An antibody Fv against a bacterial integrase

A leucine sat near the end of a helix on the target, in the middle of the site, with aromatic and positively charged side chains around it. The target was a site-specific integrase from Gammaproteobacteria, possibly just one domain of it, and the binder was an antibody Fv. All structures and binding effects here were computed, not measured, and may be mistaken.

Target sequence: MASMFLNFVREFMTTRRYARRTIDTYEHWIRFYILYHGKKHPSQMAEPEVEAFLSYLSNQRNVAVKTQATALNALALFIPAYYSAPVILGNALS

Starting design: VH: QVQLKQSGPGLVQPGGSLSITCTVSGFLLSESSIHWVRQSPGKGLEWLGVIYINERSDYNTPFTSRLSINKDNSKSQVFFKMNSLQSNDTAIYYCARETFSDDFTMNYWGQGTLVTVSA VL: DIQMTQSPVILSVSPGERVSFSCRASQSIYDDLHWYQQRTNGSPRLLIKYISTLESGIPSRFSGSGSGTDFTLSINSVESEDIADYYCQQDDDLPYTFGAGTKLELK

Predicted complex (target, then binder):
Amino acid sequence: MASMFLNFVREFMTTRRYARRTIDTYEHWIRFYILYHGKKHPSQMAEPEVEAFLSYLSNQRNVAVKTQATALNALALFIPAYYSAPVILGNALS
Amino acid sequence: QVQLKQSGPGLVQPGGSLSITCTVSGFLLSESSIHWVRQSPGKGLEWLGVIYINERSDYNTPFTSRLSINKDNSKSQVFFKMNSLQSNDTAIYYCARETFSDDFTMNYWGQGTLVTVSA
Amino acid sequence: DIQMTQSPVILSVSPGERVSFSCRASQSIYDDLHWYQQRTNGSPRLLIKYISTLESGIPSRFSGSGSGTDFTLSINSVESEDIADYYCQQDDDLPYTFGAGTKLELK
């Protein structure tokens, strides 16, 4: 299931002519997010799952704000429920 | 060089408890899930459970009442605990790593811990 | 639970022969099928992931194919170091499940 979704992500971005480095970066963050939540399919996850992951990056991993914004951008592209709700990386109350 | 080193081996009396520590090196537990699989002549390879990056665990249904998996990221250790062992729990127990960078597969395994439940 | 059925139980072949291992799932597992090798006294070793992708360091004589419920591992020219048990495993759904294995031996 996860591999089919990730293949879709790569094909989607390739078709739209994203740079290969951008595709690799977005895939990295989507893979990390999926494993963080126990390999739940992204279609079964919503805003709480994204917020938990971003909070984890900020609090447990001390990831820079710019890097957290990149993670959010990757998730927002492929997790449509989150794209409709503004989530400011590093500014979420937690 | 990724390594998973397991404590053991173990001799357990019927009704007793089993504890195995899986100590990892060459990667971060904060970026990996650790699975537990046992191997016995009667049931072959049998998946027991997993602890995820977020420290939640899932267990195979027959083991939910007597198995717990925990970890300490700062010590690079995963703790497998099972209670109420019987003779059919005699097996080699393995820990195995799953990470997002290796396509979500169990690609590195510990050396195994032989556990014998003696009458 | 998804049952994984492997056949045959034992394969006996001469060095250099082609051999194939069969694995069948009780329901579609899509491409969530992996193959492991286990030598005597060793831990399982991932050979092939997602039906046909060789894990790093695995010789190119190993290949995998199949789809849905029927899967095949092949060795195009068996070497003595290939003497082992071979297992298929699915991770499409919990619990993860393994086949009972096929033993490869030399004649």
């Amino acid at each position: 299931m996860a591999s089919m979704f990730l293949n879709f992500v790569r094909e989607f971005m390739t078709t739209r002519r994203y740079a290969r480095r951008t595709i690799d970066t977005y895939e990295h963050w989507i893979r990390f997010y999926i494993l963080y939540h126990g390999k739940k399919h992204p279609s079964q996850m919503a805003e709480p799952e994204v917020e938990a992951f971003l909070s984890y990056l900020s609090n447990q991993r001390n990831v820079a704000v710019k890097t957290q914004a990149t993670a959010l951008n990757a998730l927002a592209l492929f997790i449509p429920a989150y794209y409709s709700a503004p989530v400011i990386l590093g500014n979420a109350l937690s | 060089q990724v390594q998973l080193k397991q404590s053991g081996p173990g001799l357990v009396q019927p009704g007793g408890s089993l504890s195995i520590t899986c100590t990892v090196s060459g990667f971060l537990l904060s970026e990996s899930s650790i699975h537990w699989v046992r191997q016995s002549p009667g049931k072959g390879l049998e998946w027991l459970g997993v602890i995820y990056i977020n420290e939640r665990s899932d267990y195979n249904t027959p083991f939910t009442s007597r198995l717990s998996i925990n970890k300490d990221n700062s010590k690079s250790q995963v703790f497998f605990k099972m209670n109420s062992l019987q003779s059919n729990d005699t097996a080699i127990y393995y820990c195995a790593r799953e990470t997002f960078s290796d396509d979500f597969t169990m690609n590195y395994w510990g050396q195994g811990t032989l556990v014998t439940v003696s009458a | 639970d998804i049952q994984m059925t492997q056949s045959p139980v034992i394969l006996s072949v001469s060095p250099g022969e082609r051999v194939s291992f069969s694995c069948r799932a009780s329901q579609s597992i899509y491409d969530d099928l992996h193959w492991y090798q286990q030598r005597t006294n060793g831990s399982p070793r991932l050979l092939i992931k997602y039906i046909s992708t060789l894990e790093s360091g695995i010789p190119s004589r190993f290949s995998g194919s199949g789809s849905g419920t029927d899967f095949t591992l092949s060795i195009n020219s068996v070497e003595s170091e290939d003497i082992a048990d071979y297992y298929c495993q699915q991770d499409d759904d919990l619990p993860y499940t393994f086949g009972a294995g096929t033993k490869l031996e030399l004649k």

Binder residues carry H: for the heavy chain or L: for the light chain, and target residues have no prefix. Numbering runs sequentially along each chain and follows no antibody scheme.

The central leucine was L35. In the starting design, the first two heavy-chain loops covered F32, L35, Y36, G38, Y56 and R61, while the third lay along the helix from H28 to L35 and reached K39. The light chain met K39 and the target's N-terminus. Each trial altered the running best, initially this starting design, and was compared with it.

Trial 1 was H:S30A/H:F104Y. The backbone of H:S30 had made a hydrogen bond to Y56, and H:F104 had rested against A2, R31, I34, L35 and K39. Probably, the pair left the binder holding the target less tightly. The variant could not be placed reliably on the target, so there were no new contacts to interpret, and neither substitution could be blamed alone.

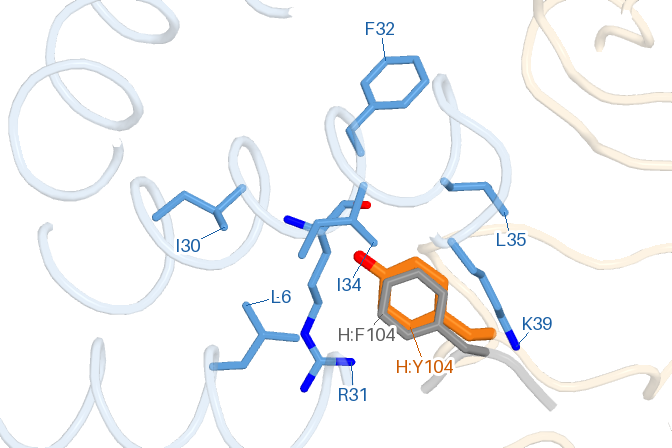
H:F104Y near R31, I34, L35 and K39, with the old side chain in gray, the new one in orange and target residues in blue. The close-ups each come from a single predicted structure, whose polar contacts are dashed; the text counts only contacts that most of the models share.

Trial 2 was H:Y52W/H:F104Y. H:Y52 had touched only G38, and H:F104 lay in its niche between A2, R31, I34, L35 and K39. Per the model, the pair probably boosted affinity greatly, and it became the running best. H:W52 reached L35 and K39 as well as G38, while H:Y104 kept the old contacts and added a hydrogen bond to the R31 backbone. Nearby, H:N54 gained a backbone-to-backbone hydrogen bond with Y36, and H:E98 lost contact with L35. The broader indole plausibly covered more nonpolar surface and the new hydroxyl may have anchored its ring, but this trial could not divide the credit.

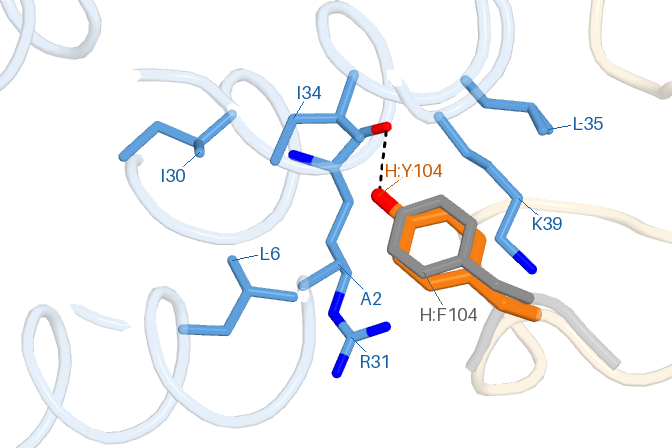
H:F104Y among A2, R31, I34, L35 and K39.

Trial 3 was H:W52H/H:T99I. H:W52 had spanned L35, G38 and K39, whereas H:T99 only grazed L35. Given these substitutions, the model expected greatly diminished binding. Histidine reached only G38, and isoleucine came no closer to engaging L35 than threonine had. The backbone-to-backbone bond of H:N54 disappeared, and H:E98 touched L35 again. The smaller ring at position 52 seemed the likelier cause, though it was not tested alone.

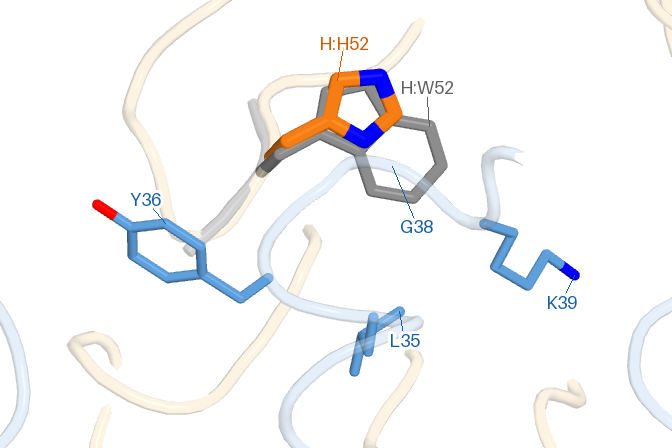
H:W52H beside L35, Y36, G38 and K39.

Trial 4 was H:I53F/H:E98R. H:I53 had nestled among F32, L35, Y36 and Y56, and H:E98 had formed a salt bridge with K39. Against the running best, the predicted advantage went heavily to the running best. No dependable binding geometry emerged. Arginine would have set a positive charge against a lysine, and phenylalanine might have crowded its aromatic neighbours; either could have been enough.

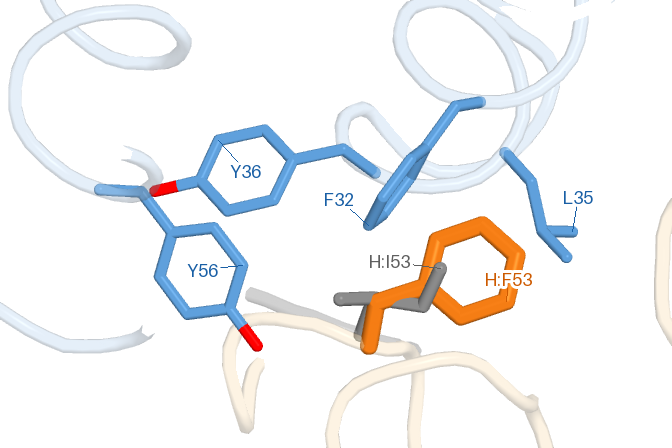
H:I53F with F32, L35, Y36 and Y56, the variant overlaid on the earlier design's pose.

Trial 5 was H:I53W alone, replacing the isoleucine enclosed by F32, L35, Y36 and Y56. Introducing it sharply lowered the predicted affinity, and the model could not settle on a complex. Tryptophan is hydrophobic too, so the likely problem was size and shape: a wide, rigid ring may not fit a hollow that suits a compact branched side chain.

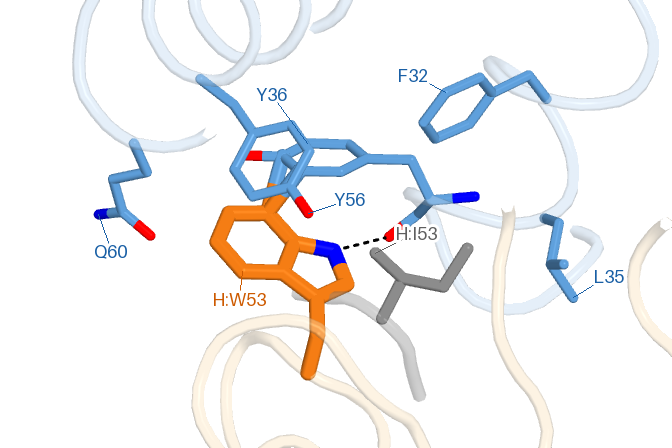
H:I53W with F32, L35, Y36, Y56 and Q60.

Trial 6 was H:S30V, in the first heavy-chain loop, where serine had bonded to Y56 through its backbone. The substitution enhanced predicted affinity and joined H:Y52W/H:F104Y in the running best. Valine preserved the hydrogen bond, which needed no particular side chain, and added contact with R61; H:E98 also regained L35. An arginine has a nonpolar stalk beneath its charged tip, and valine's methyl groups may have found useful packing there.

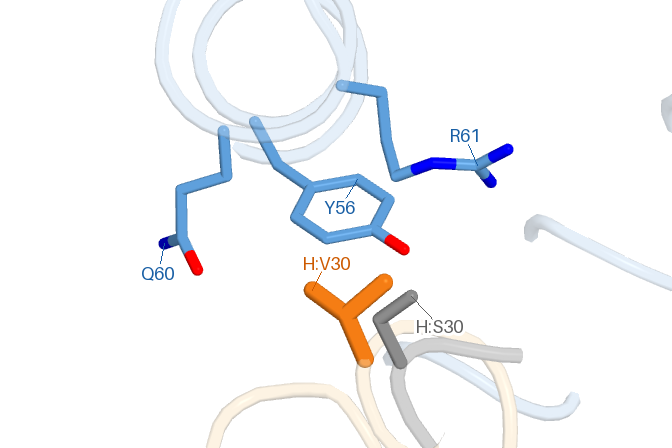
H:S30V near Y56, Q60 and R61.

Trial 7 was H:W52Y/H:Y104F, restoring the starting residues at both positions while retaining H:V30. Tryptophan had covered L35, G38 and K39, and tyrosine had filled the neighbouring niche and bonded to the R31 backbone. Probably, the reversal left the binder holding the target far less tightly. Its placement became uncertain, suggesting that valine could not make up for what the pair had supplied.

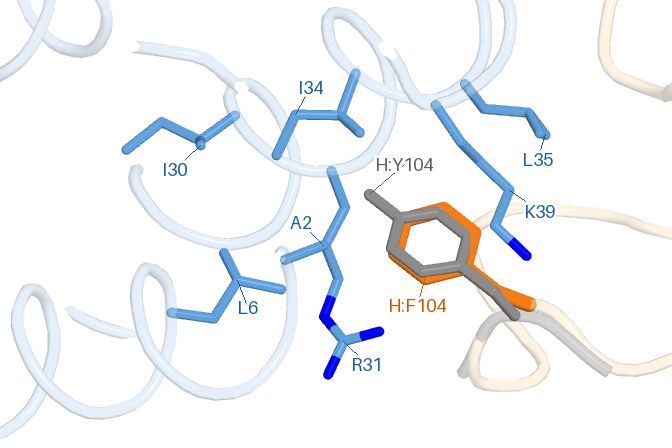
H:Y104F among A2, R31, I34, L35 and K39.

Trial 8 was H:W52Y alone, exchanging the indole over L35, G38 and K39 while keeping H:Y104. Per the model, it probably lowered affinity a great deal, and no reliable complex was found. This isolated the tryptophan as important, presumably because it reached surface that neither tyrosine nor histidine had covered. It also meant that alanine need not have caused the loss in trial 1, which likewise had tyrosine at both 52 and 104. The separate worth of H:Y104 stayed unknown.

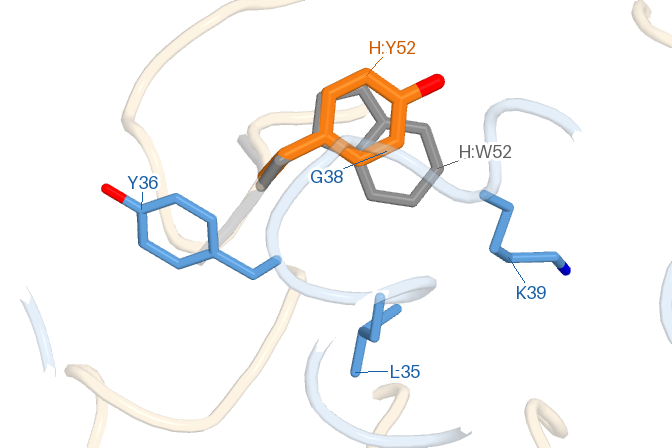
H:W52Y beside L35, Y36, G38 and K39.

Trial 9 was H:F100M, in the third heavy-chain loop. Phenylalanine had lain against H28, R31, F32 and L35, with its backbone hydrogen-bonded to R31. Given methionine, the model expected much diminished binding. The new residue kept R31 and F32 but lost H28, L35 and the hydrogen bond. A slender, flexible chain apparently could not replace a flat ring across this face of the helix.

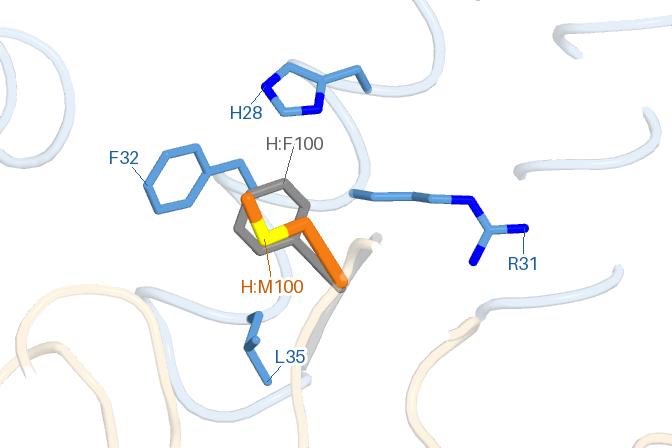
H:F100M against H28, R31, F32 and L35.

Trial 10 was L:D91Q, in the third light-chain loop, where aspartate had formed a salt bridge with K39. Compared with the running best, predicted binding was roughly a tie, and the aspartate stayed. Glutamine made only glancing contact with K39. The bridge may have been dispensable because H:E98 already offered the lysine a negative charge, and L:Y96 a hydrogen bond.

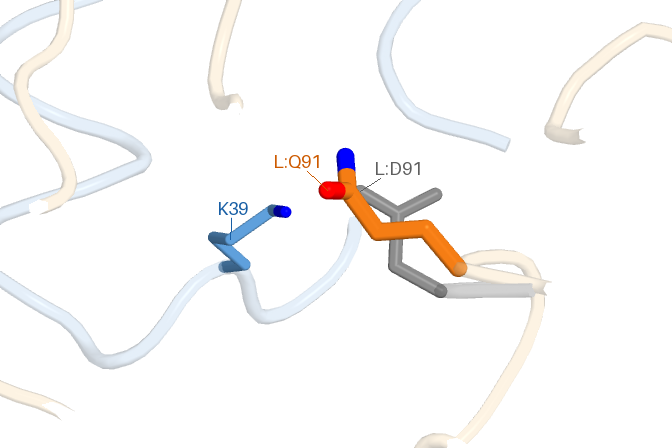
L:D91Q next to K39.

Trial 11 was H:F100L, another replacement for the ring that met H28, R31, F32 and L35. Introducing leucine lowered the predicted affinity steeply. It held on to R31, F32 and L35, but H28 and the backbone bond to R31 were lost, just as with methionine. Hydrophobicity alone thus seemed insufficient; the ring's reach and flatness may also have kept the loop positioned for that bond.

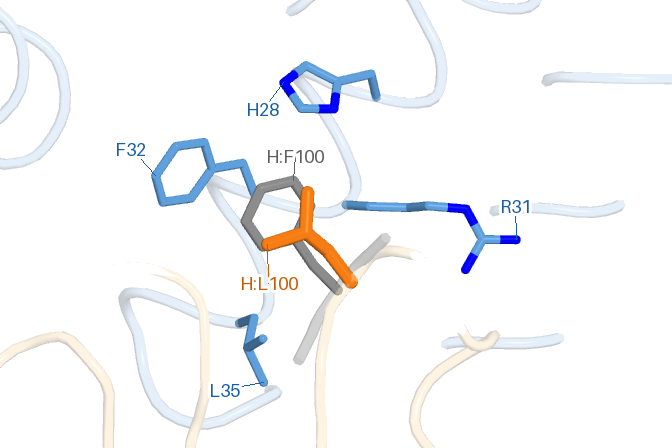
H:F100L against H28, R31, F32 and L35.

Trial 12 was H:W52H/H:I53Y, at adjacent positions in the second heavy-chain loop. The tryptophan had covered L35, G38 and K39, and the isoleucine had met F32, L35, Y36 and Y56. The pair greatly reduced predicted affinity, leaving no trustworthy arrangement of the complex. Shrinking one residue and enlarging the other matched earlier losses, although their shares could not be separated.

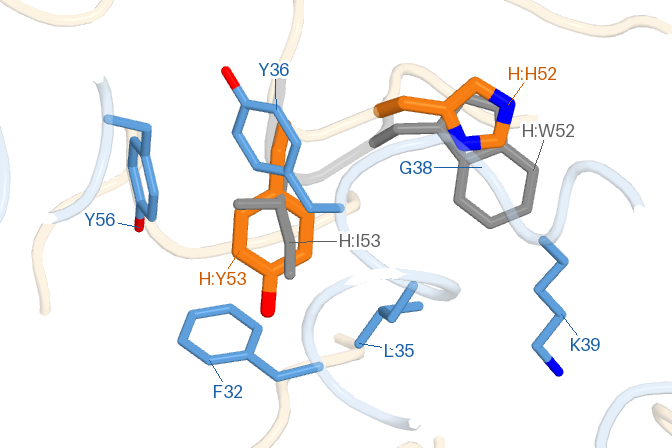
H:W52H/H:I53Y with F32, L35, Y36, G38, K39 and Y56.

Trial 13 was H:D103E/L:D92M. H:D103 had made a salt bridge with R31, while L:D92 merely brushed M1. Probably, the pair left the binder holding the target about as tightly, and it was not kept. Glutamate had no persistent contact with the target, and methionine still only brushed M1. The bridge seemed to be worth little, unless the two substitutions had offset each other.

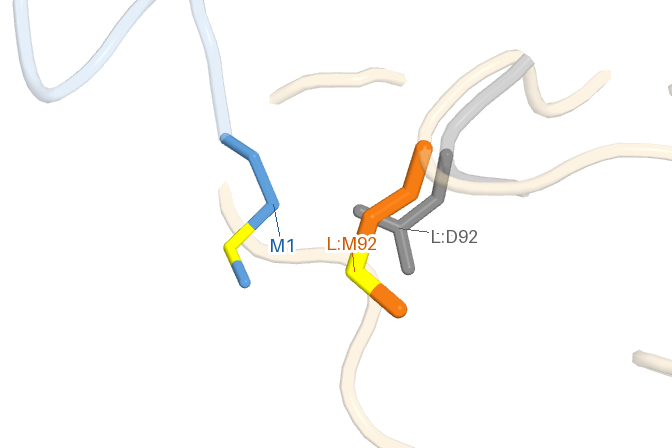
L:D92M near M1.

Trial 14 was H:D102S, replacing an aspartate that only skimmed R31. Per the model, it probably lowered affinity. Serine made no lasting contact with the target, but so faint a lost contact hardly explained the result. The aspartate might have attracted R31 from a distance or helped shape the loop carrying H:F100 and H:Y104.

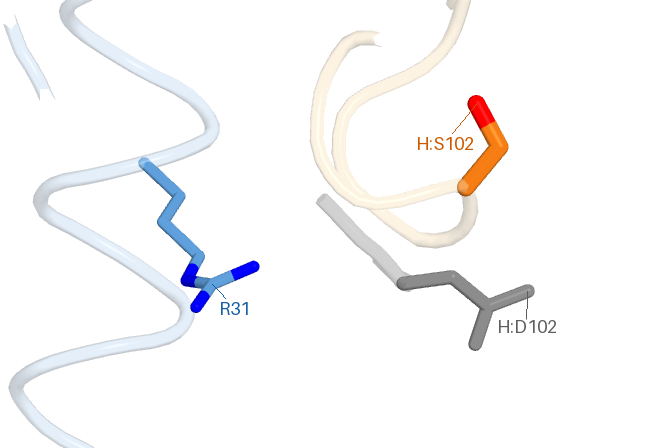
H:D102S near R31.

Trial 15 was H:I53D, at the position surrounded by F32, L35, Y36 and Y56. Given this substitution, the model expected severely diminished binding, and it found no convincing placement. Burying a carboxylate among nonpolar side chains costs it water without supplying a countercharge. Together with the aromatic variants, this suggested that the hollow needed a residue both compact and hydrophobic.

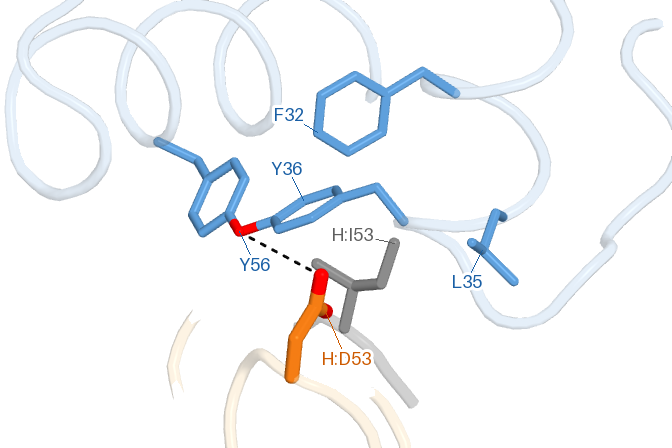
H:I53D with F32, L35, Y36 and Y56.

Trial 16 was H:N54D/H:E98Q. H:N54 had rested on Y36 and bonded to its backbone through both side chain and main chain; H:E98 had touched L35 and K39 and formed a salt bridge with the latter. In predicted binding, the running best had a large advantage over this variant, whose position on the target was unresolved. Aspartate cannot donate a side-chain hydrogen bond as asparagine does, and glutamine lacks the charge for a salt bridge. Either loss, or both, might have mattered.

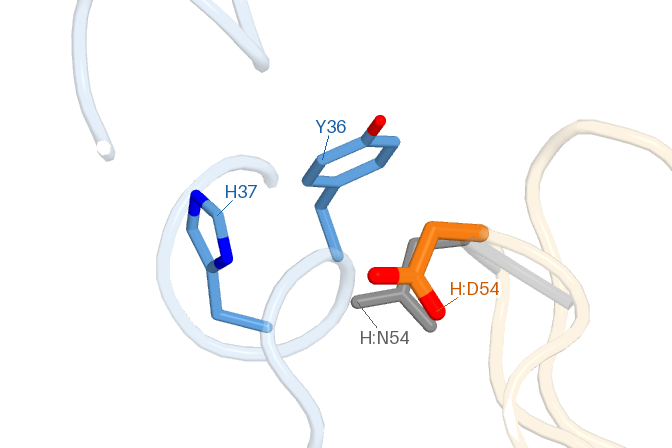
H:N54D near Y36 and H37, the variant overlaid on the earlier design's pose.

Trial 17 was H:D103E alone, lengthening the acid that had paired with R31. Introducing it kept the predicted affinity about the same, so the running best stood. Glutamate only grazed R31, and elsewhere L:D32 gained a hydrogen bond to S3. As in trial 13, the salt bridge went at little apparent cost, perhaps because exposed ion pairs compete with water.

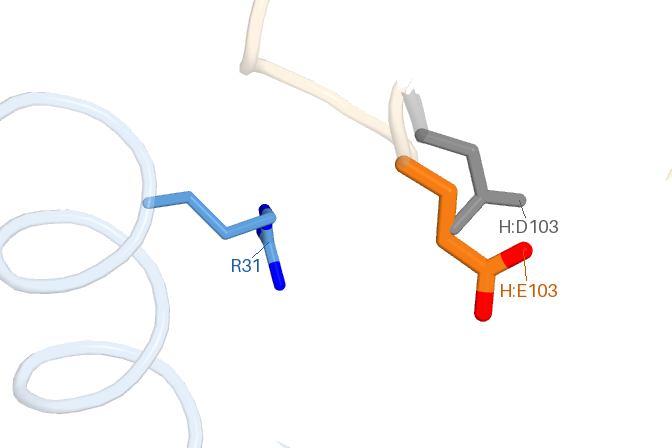
H:D103E near R31.

The best design overall was the one from trial 6, carrying H:S30V/H:Y52W/H:F104Y. It was predicted to bind far better than the start, with a confidently modelled interface.

Final design: VH: QVQLKQSGPGLVQPGGSLSITCTVSGFLLVESSIHWVRQSPGKGLEWLGVIWINERSDYNTPFTSRLSINKDNSKSQVFFKMNSLQSNDTAIYYCARETFSDDYTMNYWGQGTLVTVSA VL: DIQMTQSPVILSVSPGERVSFSCRASQSIYDDLHWYQQRTNGSPRLLIKYISTLESGIPSRFSGSGSGTDFTLSINSVESEDIADYYCQQDDDLPYTFGAGTKLELK

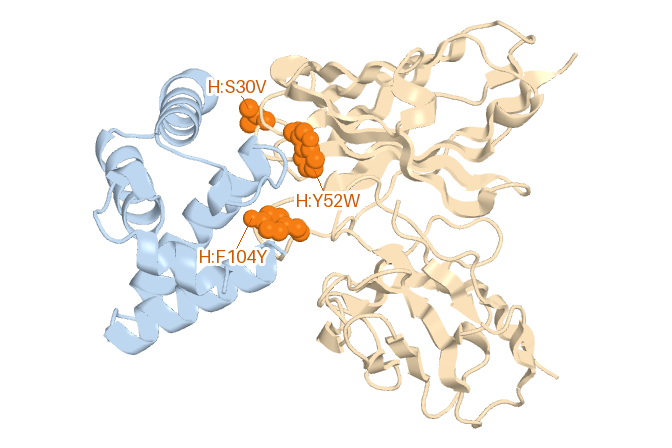
The final complex, with the target in pale blue, the binder in pale orange and side chains that differ from the start as orange spheres.

For this target, the predictions favored closely fitted hydrophobic side chains around L35. They called for tryptophan at H:52 across L35, G38 and K39, isoleucine at H:53 among F32, L35, Y36 and Y56, and phenylalanine at H:100 reaching along the helix to H28. Valine at H:30 added useful contact with R61. Tyrosine at H:104 filled the niche by I34 and bonded to the R31 backbone, though its benefit was never isolated.

Among polar residues, the predictions favored keeping H:D102 and, on evidence from paired substitutions only, H:N54 against the Y36 backbone and H:E98 against K39. The salt bridges of L:D91 and H:D103 appeared more negotiable. What the predictions disfavored was a smaller ring at H:52, a bulky aromatic or an acid at H:53, an aliphatic replacement at H:100 and, less certainly, a positive charge facing K39.